User: The target is a Fur family transcriptional regulator from Sulfurimonas sp.

Target sequence: MINTTLLQKHNLKATPQRLEIVDVLSHNGHMNINDLYINLQMKFPSISLATIYKNVNIMLEKGFLLEVKLPDQKNVFELEKNEHSHVTCTKCSTVMDIDLDVQEILNKAQNVSNYHLSSNSLIFNGVCPRCLTLK

Starting binder: QSVEAGGGEVSIRIVPDVRGDPNKRDVELKRRSMETIKRLYREFSSIPDVRFKAFPLKDGARLNIEVRKEDAEDMKRRVVEALERYKREEQQ

Advisor: All structures and outcomes here are computed, with no experimental measurement behind them.

User: The first step is K38V. Binder K38, in helix 1, packs on target P45 and hydrogen-bonds to its backbone. Is the predicted effect on affinity enhancing, neutral or detrimental?

Advisor: Detrimental, so the starting design remains the template, the best so far. V38 still touches P45, and binder L63 gains target M42, but valine's side chain cannot donate a hydrogen bond, which probably explains the loss.

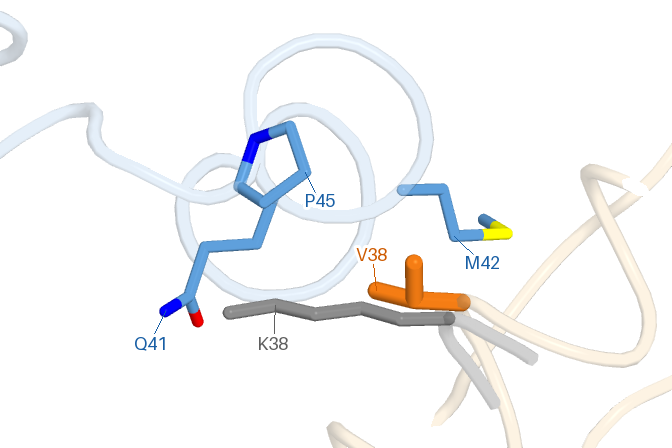
K38V near target Q41, M42 and P45, with the old side chain gray, the new one orange and target residues blue. The close-ups each come from a single predicted structure, whose polar contacts are dashed; the discussion ignores those that don't recur across predictions.

User: Next come A54G and P56R in strand 3. Both original residues touch target I38, and A54's backbone hydrogen-bonds to target N39. Does the pair strengthen binding?

Advisor: No, predicted binding weakens. The binder shifts: R56 hydrogen-bonds to the backbone of target N28 and H30 and rests on M31, while G54 loses its bond. Binder M34 and I37 leave target I38, so the new polar contacts apparently fail to repay the lost packing.

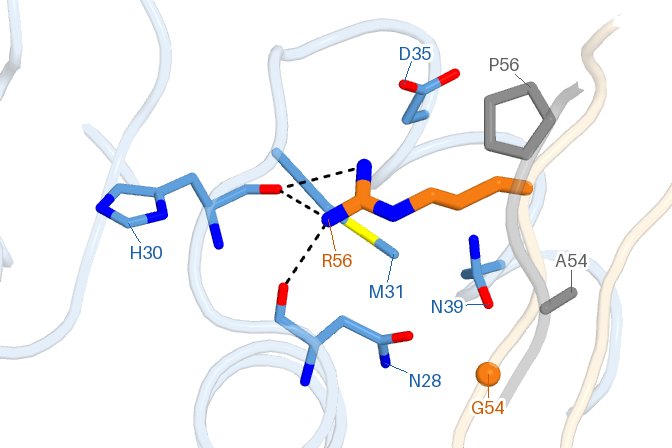
A54G and P56R near target N28, H30, M31 and N39, with the old binder laid onto the new pose.

User: Binder M34 packs on target I38 and Q41, and K38 holds target P45. What do M34L and K38R do to the complex's strength?

Advisor: Nothing notable is predicted, and the template stays. L34 keeps only Q41, R38 touches P45 without the hydrogen bond, and binder P56 loses target I38. The contacts don't explain why these losses are tolerated.

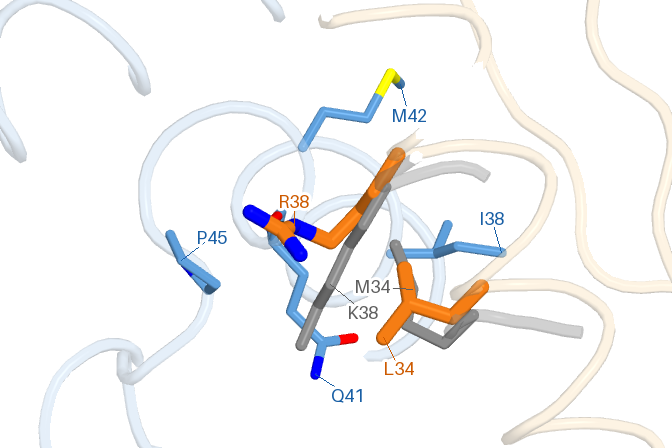
M34L and K38R beside target I38, Q41, M42 and P45.

User: How would you classify A54G alone, removing the methyl group that touches target I38?

Advisor: Enhancing, by prediction, and it joins the template. G54 keeps the backbone bond to target N39, and binder L63 now reaches target M42. Glycine may let the strand settle closer to the target helix. This also suggests that P56R caused the earlier pair's setback.

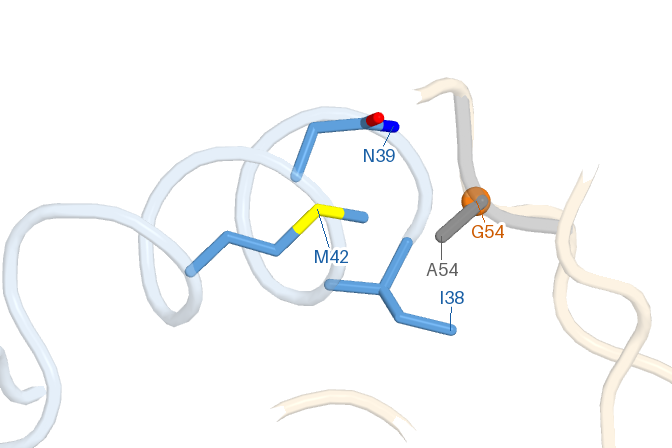
A54G facing target I38, N39 and M42.

User: Binder F52 lies against target M42. Does F52M strengthen binding?

Advisor: No, the model has it weakening. M52 only grazes target N39 and M42. A flat aromatic ring probably covers the target's methionine better than a thin, flexible chain.

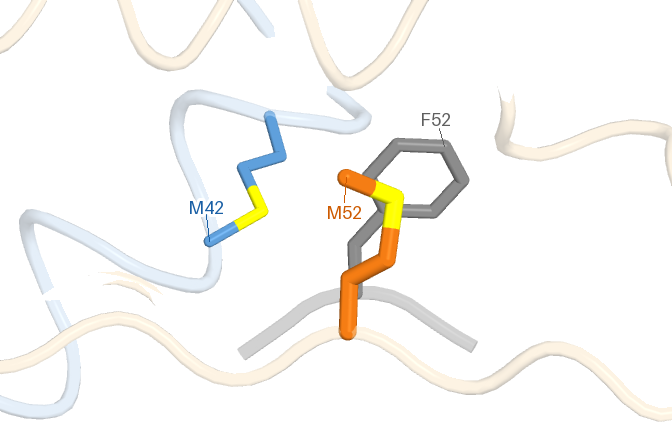
F52M next to target M42.

User: Binder R51 forms a salt bridge with target D23 and both hydrogen-bonds to and packs on H27. What does R51M do, together with F52Y at the M42 contact?

Advisor: It greatly weakens the predicted complex, leaving no reliable pose. Methionine cannot form the salt bridge, and tyrosine adds a hydroxyl at a hydrophobic contact. Either could be responsible.

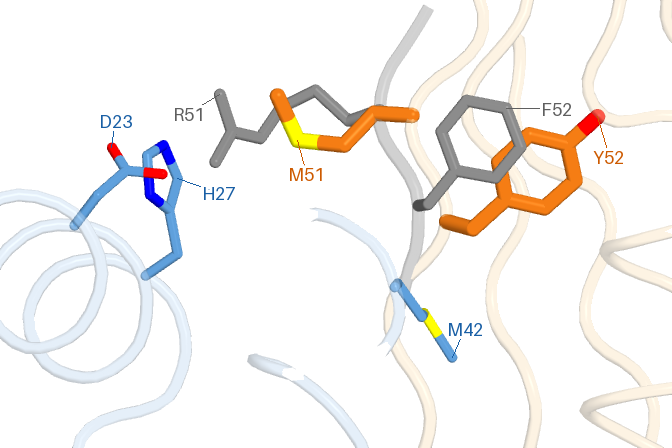
R51M and F52Y with target D23, H27 and M42.

User: Binder Y41, in helix 1, rests on target M42 and K43. Is Y41L enhancing, neutral or detrimental?

Advisor: Strongly detrimental in the prediction, which cannot place the binder with confidence. Leucine is hydrophobic but probably lacks the reach and flat face to cover both residues.

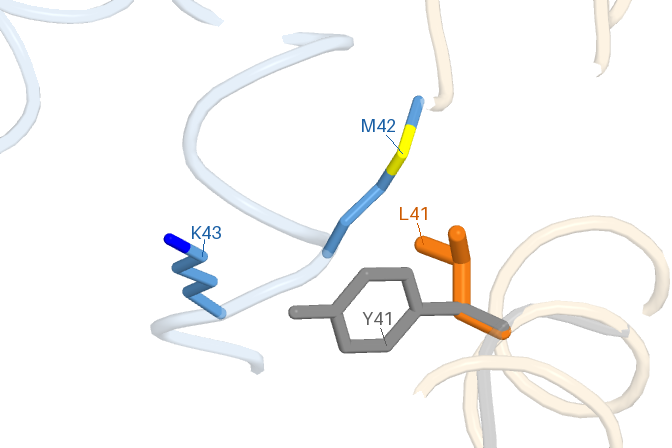
Y41L laid onto the earlier pose, beside target M42 and K43.

User: Binder G54 meets target N39 through a backbone hydrogen bond. Does G54I strengthen binding?

Advisor: No, predicted binding is far weaker, with no trustworthy pose. If even alanine is less favorable than glycine here, branched isoleucine plausibly pushes the strand off the target.

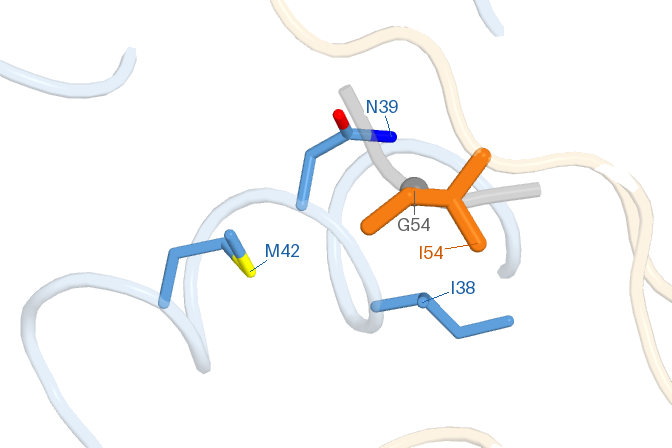
G54I opposite target I38, N39 and M42.

User: What about R51N with F52Y, replacing the binder residues that engage target D23, H27 and M42?

Advisor: The computed complex is much weaker, and its arrangement is uncertain. Asparagine is polar but short and neutral, so it probably cannot replace arginine at D23. Both variants at 51 also carry F52Y, however, so the blame cannot be separated.

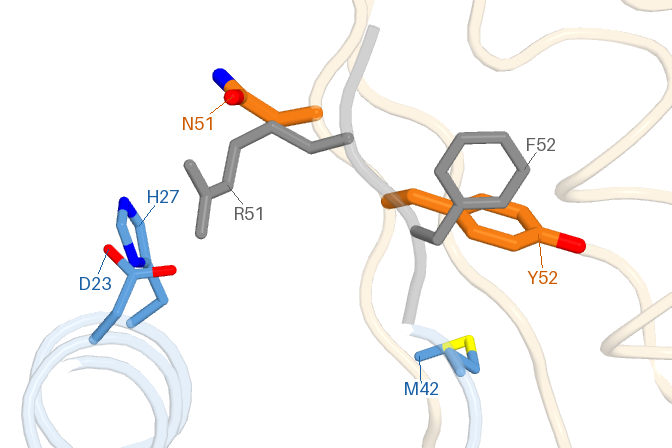
R51N and F52Y with target D23, H27 and M42.

User: Binder Y41 and F52 both contact target M42, and Y41 also touches K43. How do you classify Y41F with F52E?

Advisor: As severely detrimental to predicted affinity, with no dependable pose. Putting a charge against M42 is the likelier culprit, though losing the tyrosine hydroxyl may also matter.

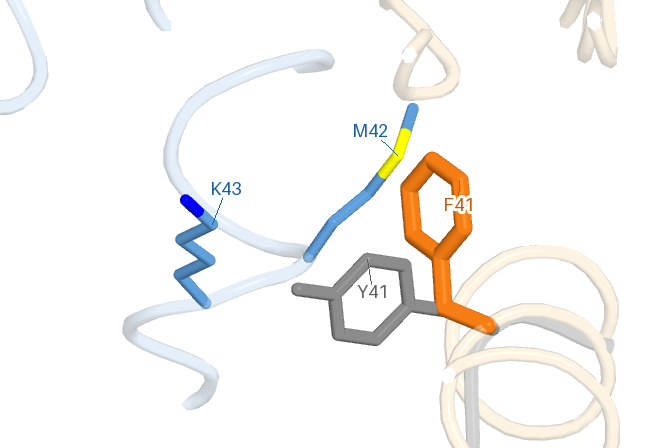
Y41F laid onto the earlier pose, near target M42 and K43.

User: Does G54R, at the binder's backbone link to target N39, strengthen binding?

Advisor: No, it is expected to weaken binding sharply, and no clear pose emerges. Arginine is flexible, but there seems to be too little room for it.

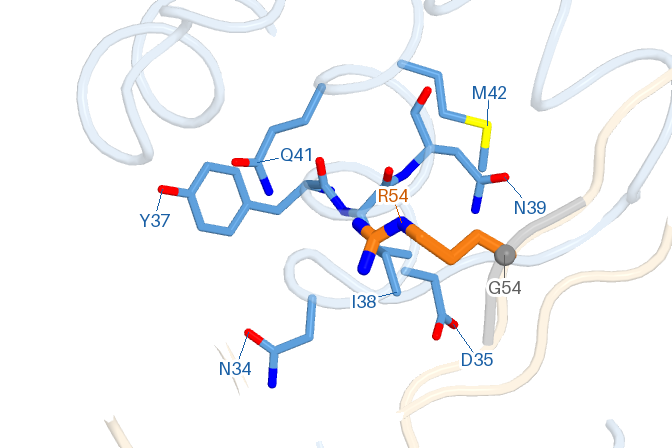
G54R laid onto the earlier pose, among target residues including D35, I38, N39 and M42.

User: Binder K53 packs on target N28. What does K53I do to the complex?

Advisor: It strengthens the predicted complex and is carried forward. I53 touches the same N28, so the contacts alone don't explain the gain. Isoleucine favors β-strands and may steady this one while supplying packing without a charge.

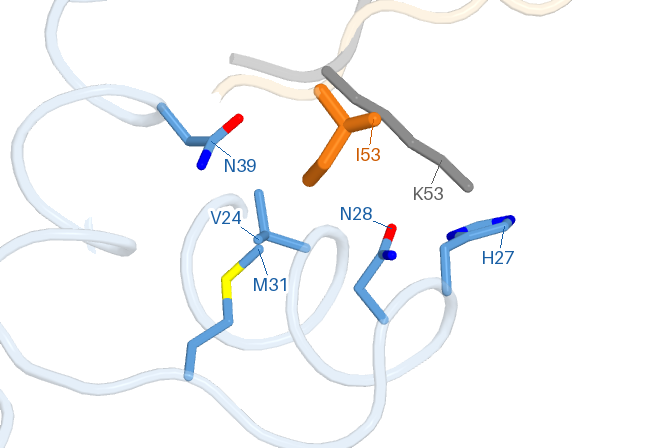
K53I near target V24, H27, N28, M31 and N39.

User: In the current template, binder F55 only brushes target N28, D35 and I38, while P56 packs on target N34 and D35. Are F55K and P56E together enhancing, neutral or detrimental?

Advisor: Enhancing, as modelled, and both enter the template. K55 packs on D35, where its positive charge may suit the acid. E56 hydrogen-bonds to N34, packs on N34 and I38, and forms a backbone hydrogen bond with D35. Replacing proline frees a backbone NH, which may allow that bond, but neither substitution can be credited alone.

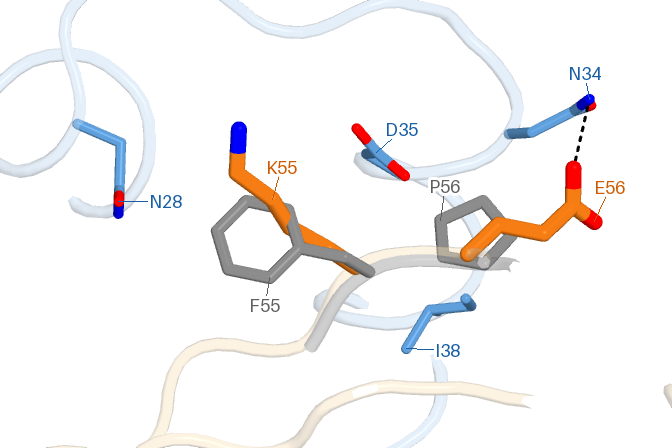
F55K and P56E with target N28, N34, D35 and I38.

User: Binder Y41 covers target M42 and K43, and F52 also meets M42. Does Y41M with F52L strengthen binding?

Advisor: No, computed binding falls steeply and the binder moves. M41 touches target N39 and M42, while L52 hardly reaches N39. Binder M34, I37 and K38 lose their respective contacts with target Q41, M42 and P45, and binder R13 ends up against the like-charged target R130. The aromatic rings probably hold helix 1 and strand 3 in place around M42.

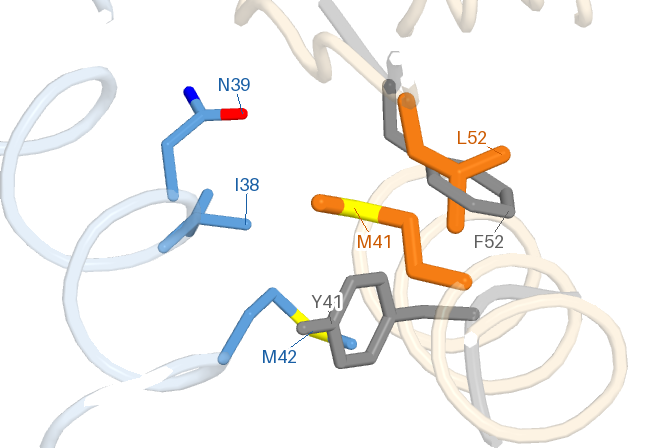
Y41M and F52L near target I38, N39 and M42, with the old binder laid onto the new pose.

User: Binder K55 sits against target D35. What does K55P do to the complex's strength?

Advisor: It weakens it drastically in the prediction, with no credible placement. Proline removes the charge and likely distorts the strand between G54 and E56, whose backbones both bond to the target.

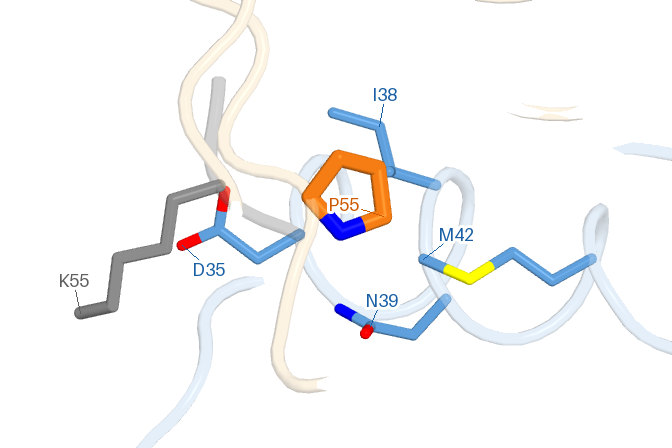
K55P laid onto the earlier pose, near target D35, I38, N39 and M42.

User: And how do you classify G54W, where the binder's backbone bonds to target N39?

Advisor: Highly detrimental to predicted affinity, with the pose unresolved. Like isoleucine and arginine, tryptophan appears too bulky for this close approach.

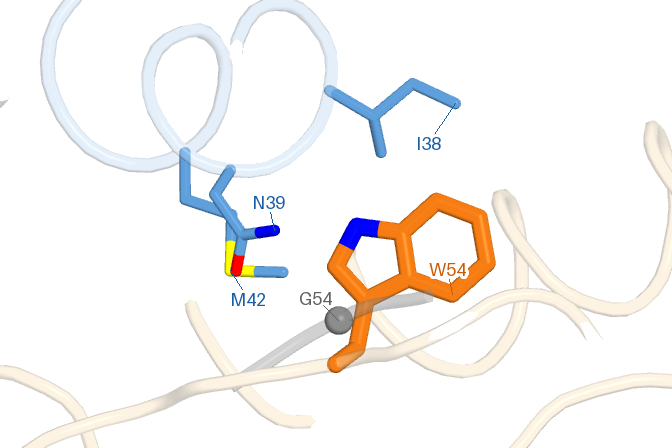
G54W facing target I38, N39 and M42.

User: Which design is best overall?

Advisor: The template carrying K53I, A54G, F55K and P56E. Its modelled interface is confident, and it is predicted to bind far better than the start.

Final binder: QSVEAGGGEVSIRIVPDVRGDPNKRDVELKRRSMETIKRLYREFSSIPDVRFIGKELKDGARLNIEVRKEDAEDMKRRVVEALERYKREEQQ

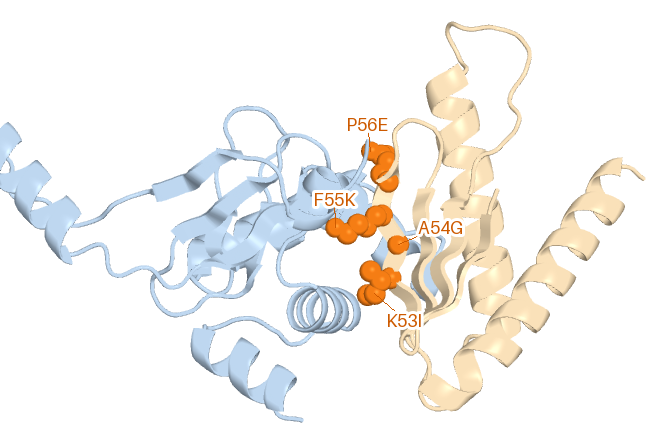
The final complex, with the target pale blue, the binder pale orange and the changed side chains as orange spheres.

User: What does this target want from a binder?

Advisor: The predictions favor hydrophobic cover for target M42, supplied by binder I37, L63 and the aromatic Y41 and F52. In helix 1, they also favor M34 against target I38 and Q41, and a long basic residue at 38 beside target P45.

Along strand 3, they favor keeping R51 at target D23 and H27, with isoleucine at 53 against N28, glycine at 54 bonded to N39, and K55 with E56 at N34, D35 and I38. They argue against bulk at 54, proline at 55, valine at 38, nonaromatic residues at 41 or 52, and probably arginine at 56.